Mutations in a nanobody designed against TnpV

Target, the TnpV protein of Emergencia sp. 1XD21-10: MNKRKISGERRKRMDLQKEEISYRKMGNVYLPEFQEDSEELIMEETVGKYGMMRARFLYEEKGATYSSMNLQGTLLPHLKEVNQTAEEMREMLIQKRVEALGLSEEMKNENPIKWVSSMQQITMEVENAIERELITI

Starting nanobody, numbered sequentially along the chain: QVQLQESGGGLVQPGGSLRLSCAASGDISKIDLMGWYRQSPGKQRELVATILNSGRANHVYSVKGRFTISRENAKNAWYLQMNSLKPEDTGVYYCHAFVIDEPYSWGQGTQVTVSS

In silico complex, binder last:
């Protein structure tokens, strides 16, 4: 079964999972358990990419903290706040790196392959920094 | 390079307050993010709070509502206001300056002890 078919099944399961999934209800918050890859897509839609990464780290490496925050109803707000900070950091650092390396719209038009590879490298550097400074702490 | 120096630690009763300061010198215009970390005995260093150049701050759950990271641009200084201190907050507190593509900068640390 290819990954695209799995993605389609994830969307269908997400609709059904509001009725059949196992979840923890803490106050007014329902959070899916990290059981399969489809649960990551549901989490990402709720708290954003970096919120999902933070949730997975807490669940896997700091389970007591995860459970406490979930029990107190503070997990979702924390994950959304981390995501907002991470998205701002991403934009700031990418812009700084683009300026430092002289990457421009002219370069994008004149040498799109080099521009794309440079942007991919910058993005990887920035994502690694975000993970170290905000996610896996 | 950026040089960092923490101050403001000390011994305090539970429920008390402290204000930590981090003074930066050197190439401070390059700093992308400042953070406060702490290390309790026998544990790994952990994040407490961060602040971006925009002023956007993030605090870990265990200190949210009690601690506030801030900065004072005129003095090239960052602060951690710590209220409602608990024994669990005991540890060495480090300020951290992050500059993308440069070695991490850390201060020497300042001891915070919360004991009854």

Every structure and binding outcome here was computed, and none was measured in an experiment.

Candidate 1. Per the model, Tyr104→Ser in CDR3 greatly boosted affinity. The tyrosine had leaned on the target's Arg132 and hydrogen-bonded to it, whereas serine only grazed the neighbouring Glu133. The binder's His96 also lost its hydrogen bond to that glutamate, so the contacts did not explain the gain. This became the working design.

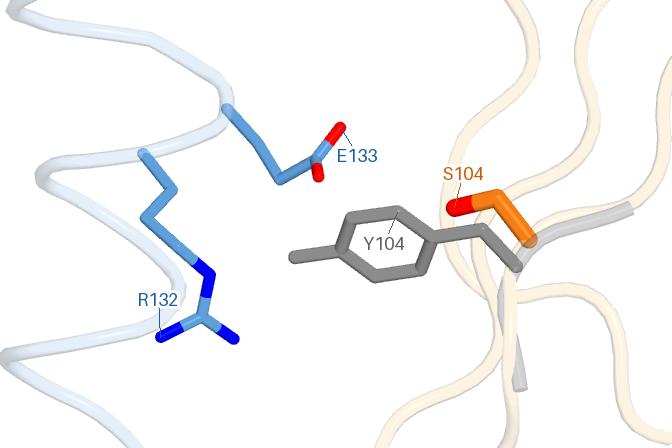
Tyr104→Ser near target Arg132 and Glu133, with the old side chain gray, the new one orange and target residues blue. Dashes in these pictures mark polar contacts in a single prediction; only those that persist from model to model count as bonds in the text.

Candidate 2. The predicted outcome of Phe98→Leu in CDR3 was a much less stable complex. The ring had rested against the target's Met89, Ala129 and Glu133, while leucine reached only Glu133. The smaller side chain was probably unable to span this partly hydrophobic patch, and Phe98 stayed.

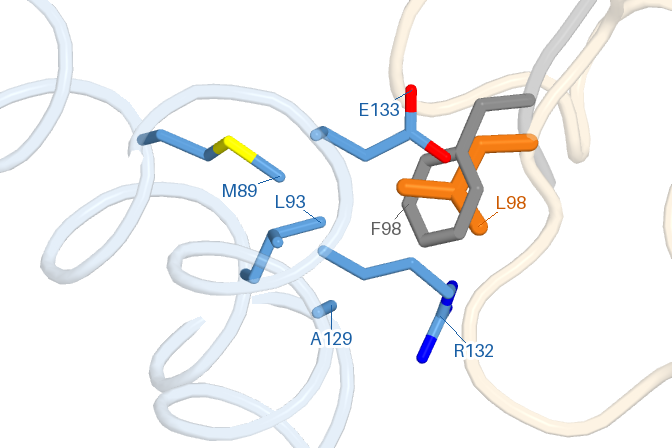
Phe98→Leu among target Met89, Leu93, Ala129 and Glu133.

Candidate 3. After Asp32→Asn in CDR1 and Leu52→Lys, Arg56→Ser and Asn58→Ser in CDR2, the binder was expected to hold on far more loosely than the working design. It could not be placed reliably on the target. Its Asp32 and Arg56 had formed salt bridges to target Lys96 and Glu88, respectively, while Leu52 and Asn58 had both touched target Thr85. Removing those charges may have hurt, but no mutation could be singled out.

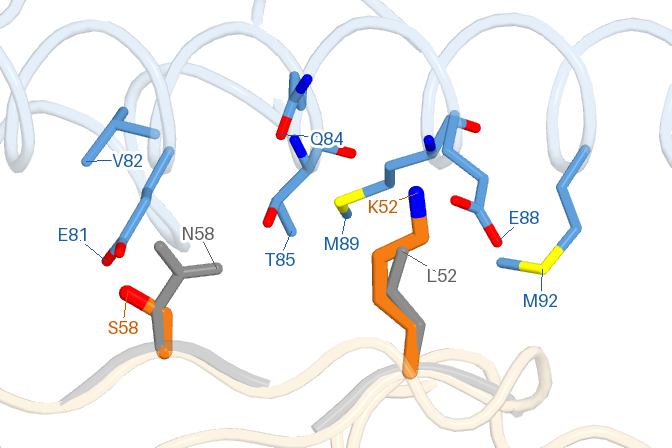
Leu52→Lys and Asn58→Ser, laid onto the earlier design's pose, near target Glu81, Thr85, Glu88 and Met89.

Candidate 4. As a result of His96→Phe and Phe98→Met in CDR3, computed affinity fell sharply. The histidine had only brushed the target's Glu133, while Phe98 had covered the patch from target Met89 to Glu133. Losing the ring at 98 was a plausible cause, given candidate 2, but there was no trustworthy structure to check.

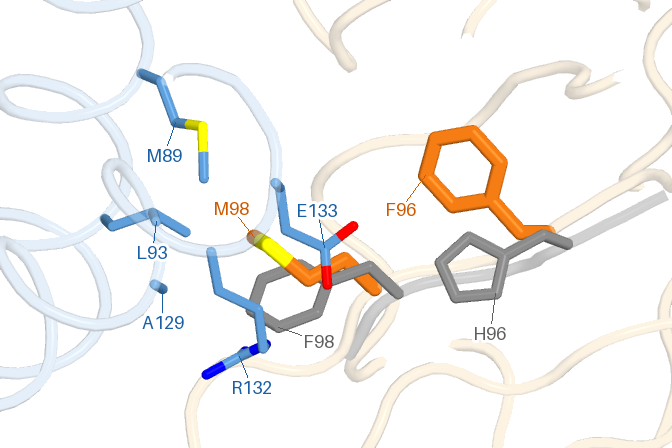
His96→Phe and Phe98→Met beside target Met89, Ala129 and Glu133.

Candidate 5. The variant with Ser54→Thr and Asn58→His in CDR2 was predicted to gain affinity. Threonine kept serine's hydrogen bond to the target's Glu88 and, with its extra methyl group, added packing against Glu88 and Met92. Asparagine had bonded to target Thr85 and the backbone of Glu81, whereas histidine bonded to Glu81 alone. The binder's Leu33 also settled against target Met89, although its Arg56 lost a hydrogen bond to target Gln84. Either mutation could have supplied the gain, and both entered the working design.

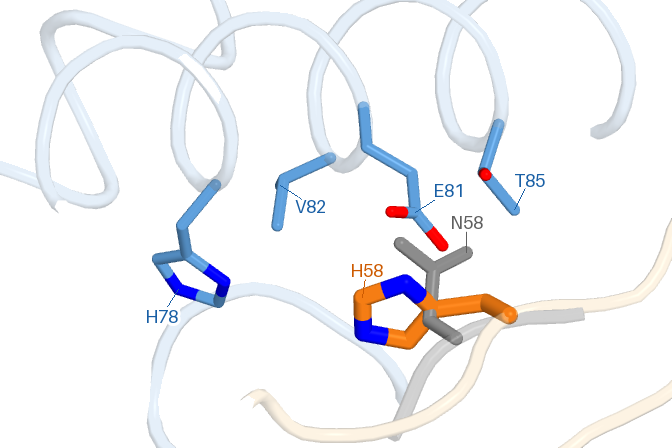
Asn58→His near target His78, Glu81 and Thr85.

Candidate 6. Per the model, Ser29→Asp and Leu33→Met in CDR1, with Asp101→Gln and Pro103→Gly in CDR3, raised affinity. The longer methionine kept leucine's contact with the target's Met89 and also reached Glu133. Glutamine traded a salt bridge with target Arg97 for hydrogen bonds and packing with both Arg97 and Glu125, as a neutral amide can partner either charge. Binder positions 29 and 103 made no lasting contact before or after, but His96 and Ser104 gained hydrogen bonds to target Glu133. All four mutations were carried forward, their separate contributions unresolved.

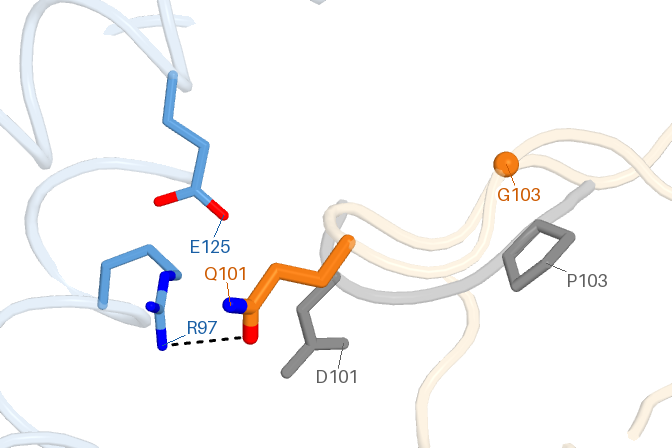
Asp101→Gln and Pro103→Gly with target Arg97 and Glu125.

Candidate 7. The modelled outcome of His96→Arg in CDR3 was a less stable complex. A hydrogen bond to the target's Glu133 became a salt bridge, but the binder's Ser104 lost its bond to that residue, and its His59 lost a backbone bond to target Glu81. The longer arginine may have disturbed more than its charge repaid, and histidine stayed.

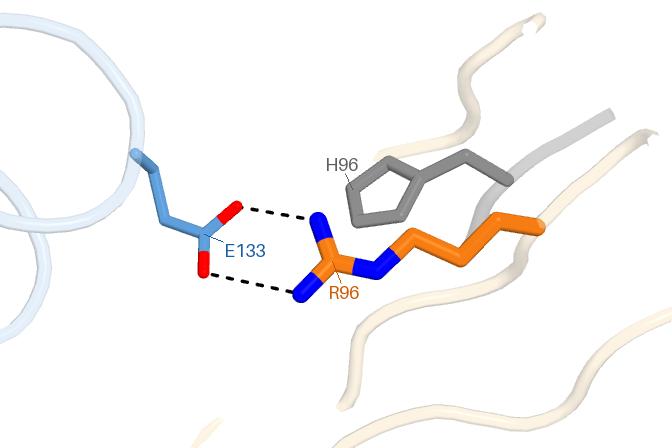
His96→Arg beside target Glu133.

Candidate 8. After Lys30→Ser in CDR1, Asn53→Ser and Ala57→Thr in CDR2, and Gln101→Asp in CDR3, the binder was predicted to hold on about as tightly as the working design. Position 30 still bonded to target Lys96 through the backbone, and positions 53 and 57 remained at the fringe. Aspartate restored the salt bridge to target Arg97 but gave up Glu125. This suggested that Gln101 alone had not driven candidate 6, and none of these mutations was kept.

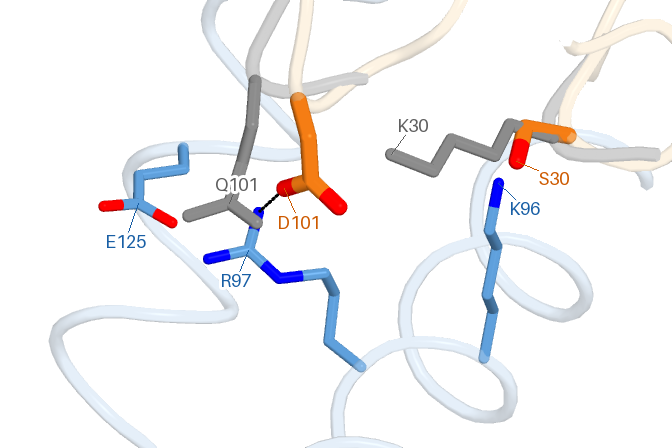
Gln101→Asp and Lys30→Ser near target Lys96, Arg97 and Glu125.

Candidate 9. With Phe98→Tyr in CDR3, computed affinity held. Tyrosine still lay against the target's Ala129 and Glu133 but no longer Met89, and the binder's His96 and Ser104 lost their bonds to Glu133. Set beside the leucine result, this suggested that an aromatic ring mattered more than the Met89 contact itself. The working design retained phenylalanine.

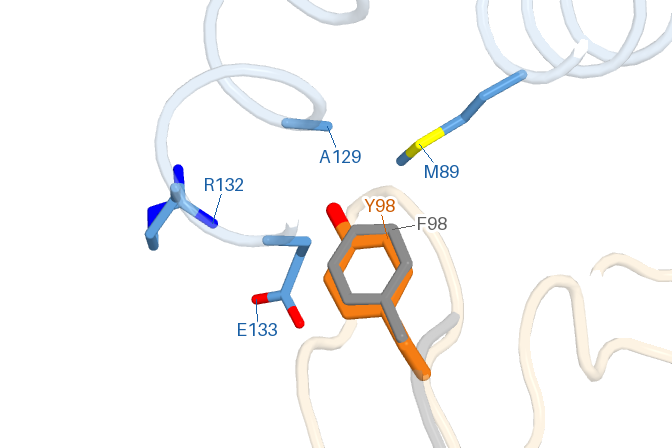
Phe98→Tyr among target Met89, Ala129 and Glu133.

Candidate 10. The His58→Lys variant, altered in CDR2, was expected to keep the affinity of the working design. Lysine stayed against the target's Glu81 without histidine's hydrogen bond, and the binder's His59 lost its backbone bond there too. Those bonds seemed dispensable, or perhaps the positive charge compensated, though no salt bridge appeared. Histidine remained.

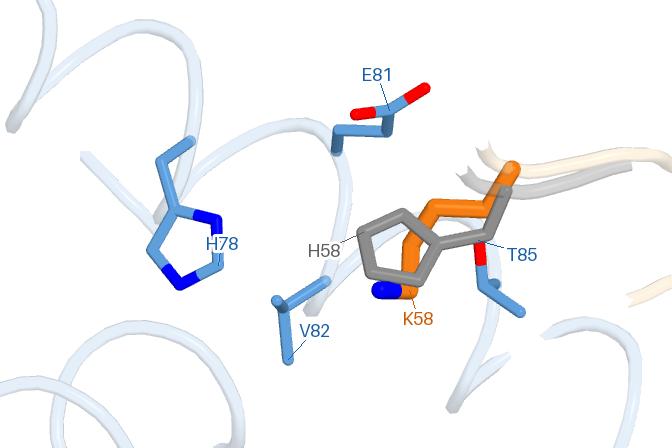
His58→Lys near target His78, Glu81 and Thr85.

Candidate 11. Per the model, Arg56→Met and His59→Tyr in CDR2 lowered affinity. Methionine preserved arginine's packing along the target's Gln84, Thr85 and Glu88, but could not form its salt bridge to Glu88. Binder positions 58 and 59 both lost hydrogen bonds to target Glu81. Since candidate 10 had tolerated that loss, the missing charge was the likelier cause.

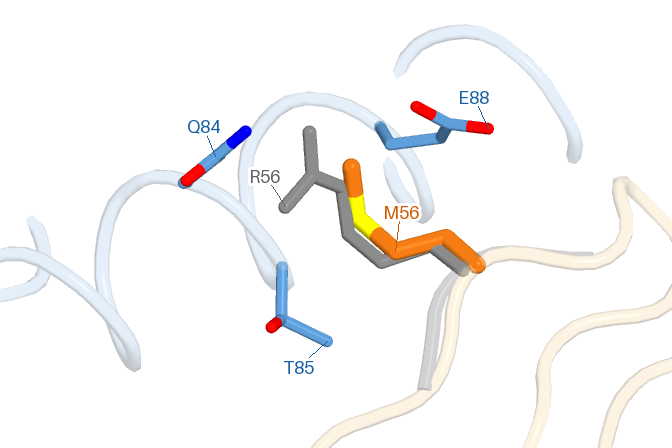
Arg56→Met alongside target Gln84, Thr85 and Glu88.

Candidate 12. The predicted outcome of Arg56→Tyr in CDR2 and Gln101→Trp in CDR3 was a strongly destabilized complex. Tyrosine kept arginine's packing without the salt bridge to target Glu88, and tryptophan still touched target Arg97 and bonded to Glu125. Nearby, the binder's Thr54 came away from Glu88, and its Leu52 from target Thr85. The bulky rings may have shifted CDR2 on its helix.

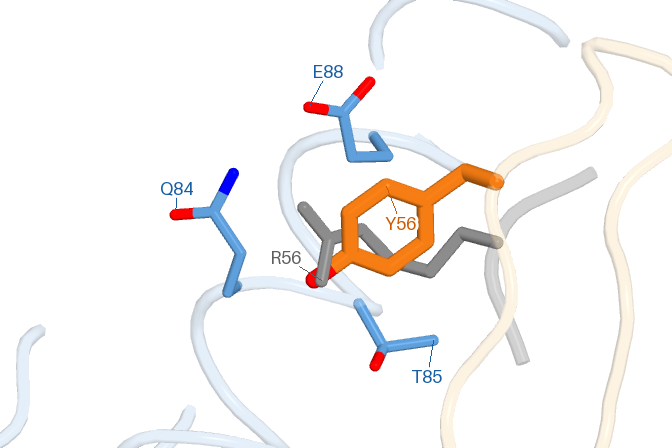
Arg56→Tyr alongside target Gln84, Thr85 and Glu88.

Candidate 13. After Thr54→Leu in CDR2 and Ile100→Gly in CDR3, the modelled binder held on far more loosely than the working design. Isoleucine had nestled among the target's Leu93, Lys96, Arg97, Glu125 and Val126, and threonine had bonded to target Glu88. Neither replacement kept a stable contact, as might follow from removing a hydrophobic side chain and a hydroxyl. New framework contacts with target Lys62, Glu133 and Ile137 hinted that the whole binder had shifted.

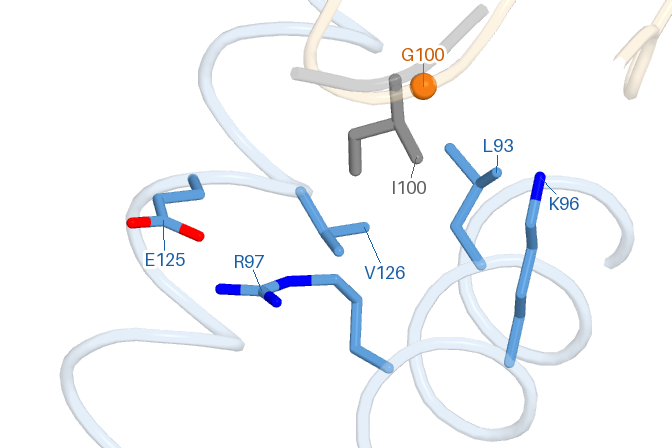
Ile100→Gly among target Leu93, Lys96, Arg97 and Val126.

Candidate 14. As a result of Asp32→Gly, Leu52→Met, Arg56→Lys and Phe98→Ile, spread over all three CDRs, predicted affinity dropped steeply. No dependable binding arrangement emerged. The original residues had supplied salt bridges to target Lys96 and Glu88 and packing around Met89. Lysine conserved one charge, but the acid and the aromatic ring were gone, and any of the four mutations could have contributed.

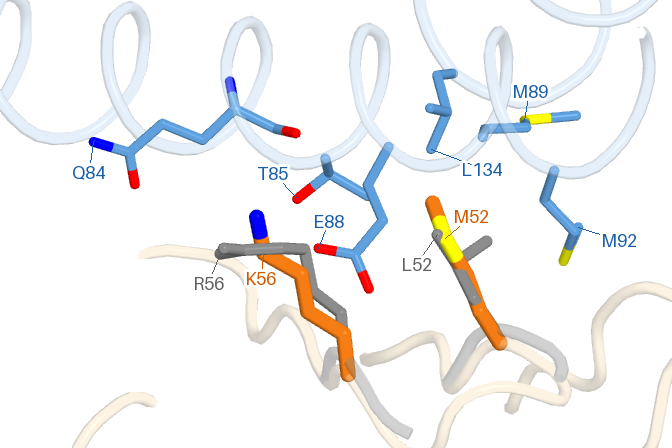
Leu52→Met and Arg56→Lys, laid onto the earlier design's pose, near target Thr85, Glu88 and Met89.

Candidate 15. The variant with Leu52→Lys in CDR2 and Ser104→Leu in CDR3 was predicted to lose much of its affinity. Leu52 had sat against the target's Thr85, Glu88 and Met89, and Ser104 had hydrogen-bonded to target Glu133. The new contacts were too uncertain to read. A charge in a packed site, or a greasy group beside a carboxylate, could each have been costly.

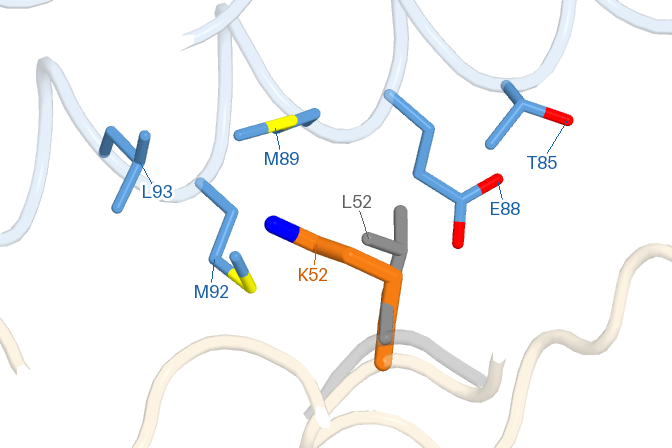
Leu52→Lys, laid onto the earlier design's pose, near target Thr85, Glu88 and Met89.

Candidate 16. Per the model, Asp32→Lys in CDR1 and Leu52→Ile in CDR2 greatly lowered affinity. The binder found no convincing placement. Aspartate had touched the target's Leu93 and paired with Lys96, so reversing its charge probably introduced repulsion. Isoleucine, branching closer to the backbone, may also have fitted leucine's site by target Met89 poorly.

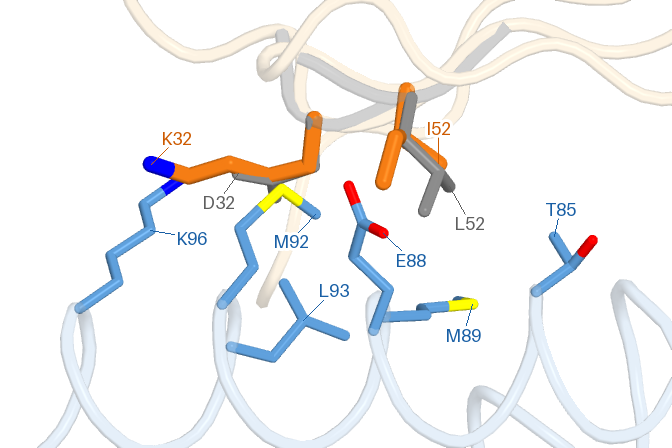
Asp32→Lys and Leu52→Ile, laid onto the earlier design's pose, near target Met89, Leu93 and Lys96.

Candidate 17. The computed outcome of Leu52→Val and Thr50→Met in CDR2, Met33→Phe in CDR1 and Val99→Ser in CDR3 was a far less stable complex. Its geometry was unresolved. The binder's Met33 and Leu52 had both pressed on target Met89, while Thr50 and Val99 had only skimmed target Leu134 and Lys96, respectively. Reshaping the packing around Met89 was one possible cause.

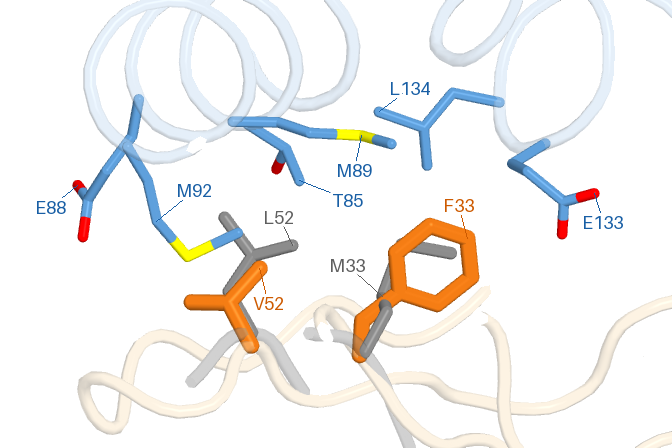
Leu52→Val and Met33→Phe, laid onto the earlier design's pose, near target Thr85, Met89 and Glu133.

Candidate 18. After Asn53→Ser and Arg56→Ile in CDR2, the binder was expected to hold on much more loosely than the working design. Position 53 still only grazed target Met92. Isoleucine touched target Glu88 but lost the salt bridge and the reach to Gln84 and Thr85, and the binder's Leu52 and Thr54 lost contacts too. Since candidate 8 had tolerated Asn53→Ser, losing arginine was probably responsible.

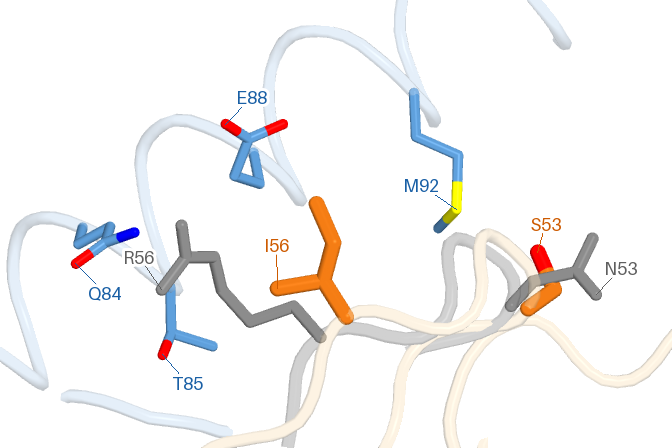
Arg56→Ile and Asn53→Ser near target Gln84, Thr85, Glu88 and Met92.

Candidate 6 was the best design overall, with a confidently modelled interface and far stronger predicted binding than the start. It carried Ser29→Asp, Leu33→Met, Ser54→Thr, Asn58→His, Asp101→Gln, Pro103→Gly and Tyr104→Ser.

Its sequence: QVQLQESGGGLVQPGGSLRLSCAASGDIDKIDMMGWYRQSPGKQRELVATILNTGRAHHVYSVKGRFTISRENAKNAWYLQMNSLKPEDTGVYYCHAFVIQEGSSWGQGTQVTVSS

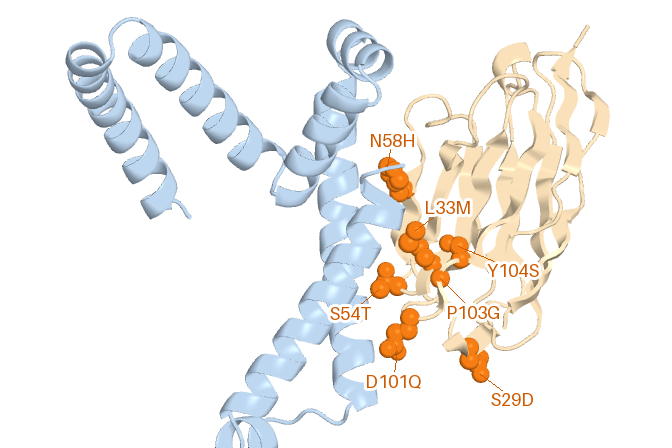
The whole final complex, with the target pale blue, the binder pale orange and side chains that differ from the start as orange spheres.

What, then, did this target want? The predictions favored hydrophobic packing on its helices, flanked by matched charges. That meant an aromatic ring at binder position 98 against target Ala129 and Glu133 and, judging from combined mutations, Ile100 near target Leu93 and Val126, with Met33 and Leu52 on target Met89. At the flanks, they favored an acid at 32 facing target Lys96, and arginine at 56 with a small hydroxyl residue at 54 facing target Glu88. Beside target Glu133, serine was preferred to tyrosine at 104, and histidine to arginine at 96. Binder positions 30, 53, 57, 58 and 101 accepted other polar residues.

The predictions argued against shrinking 98 or 100, removing the charge at 32 or 56, or replacing Leu52, although only position 98 among these was tested alone.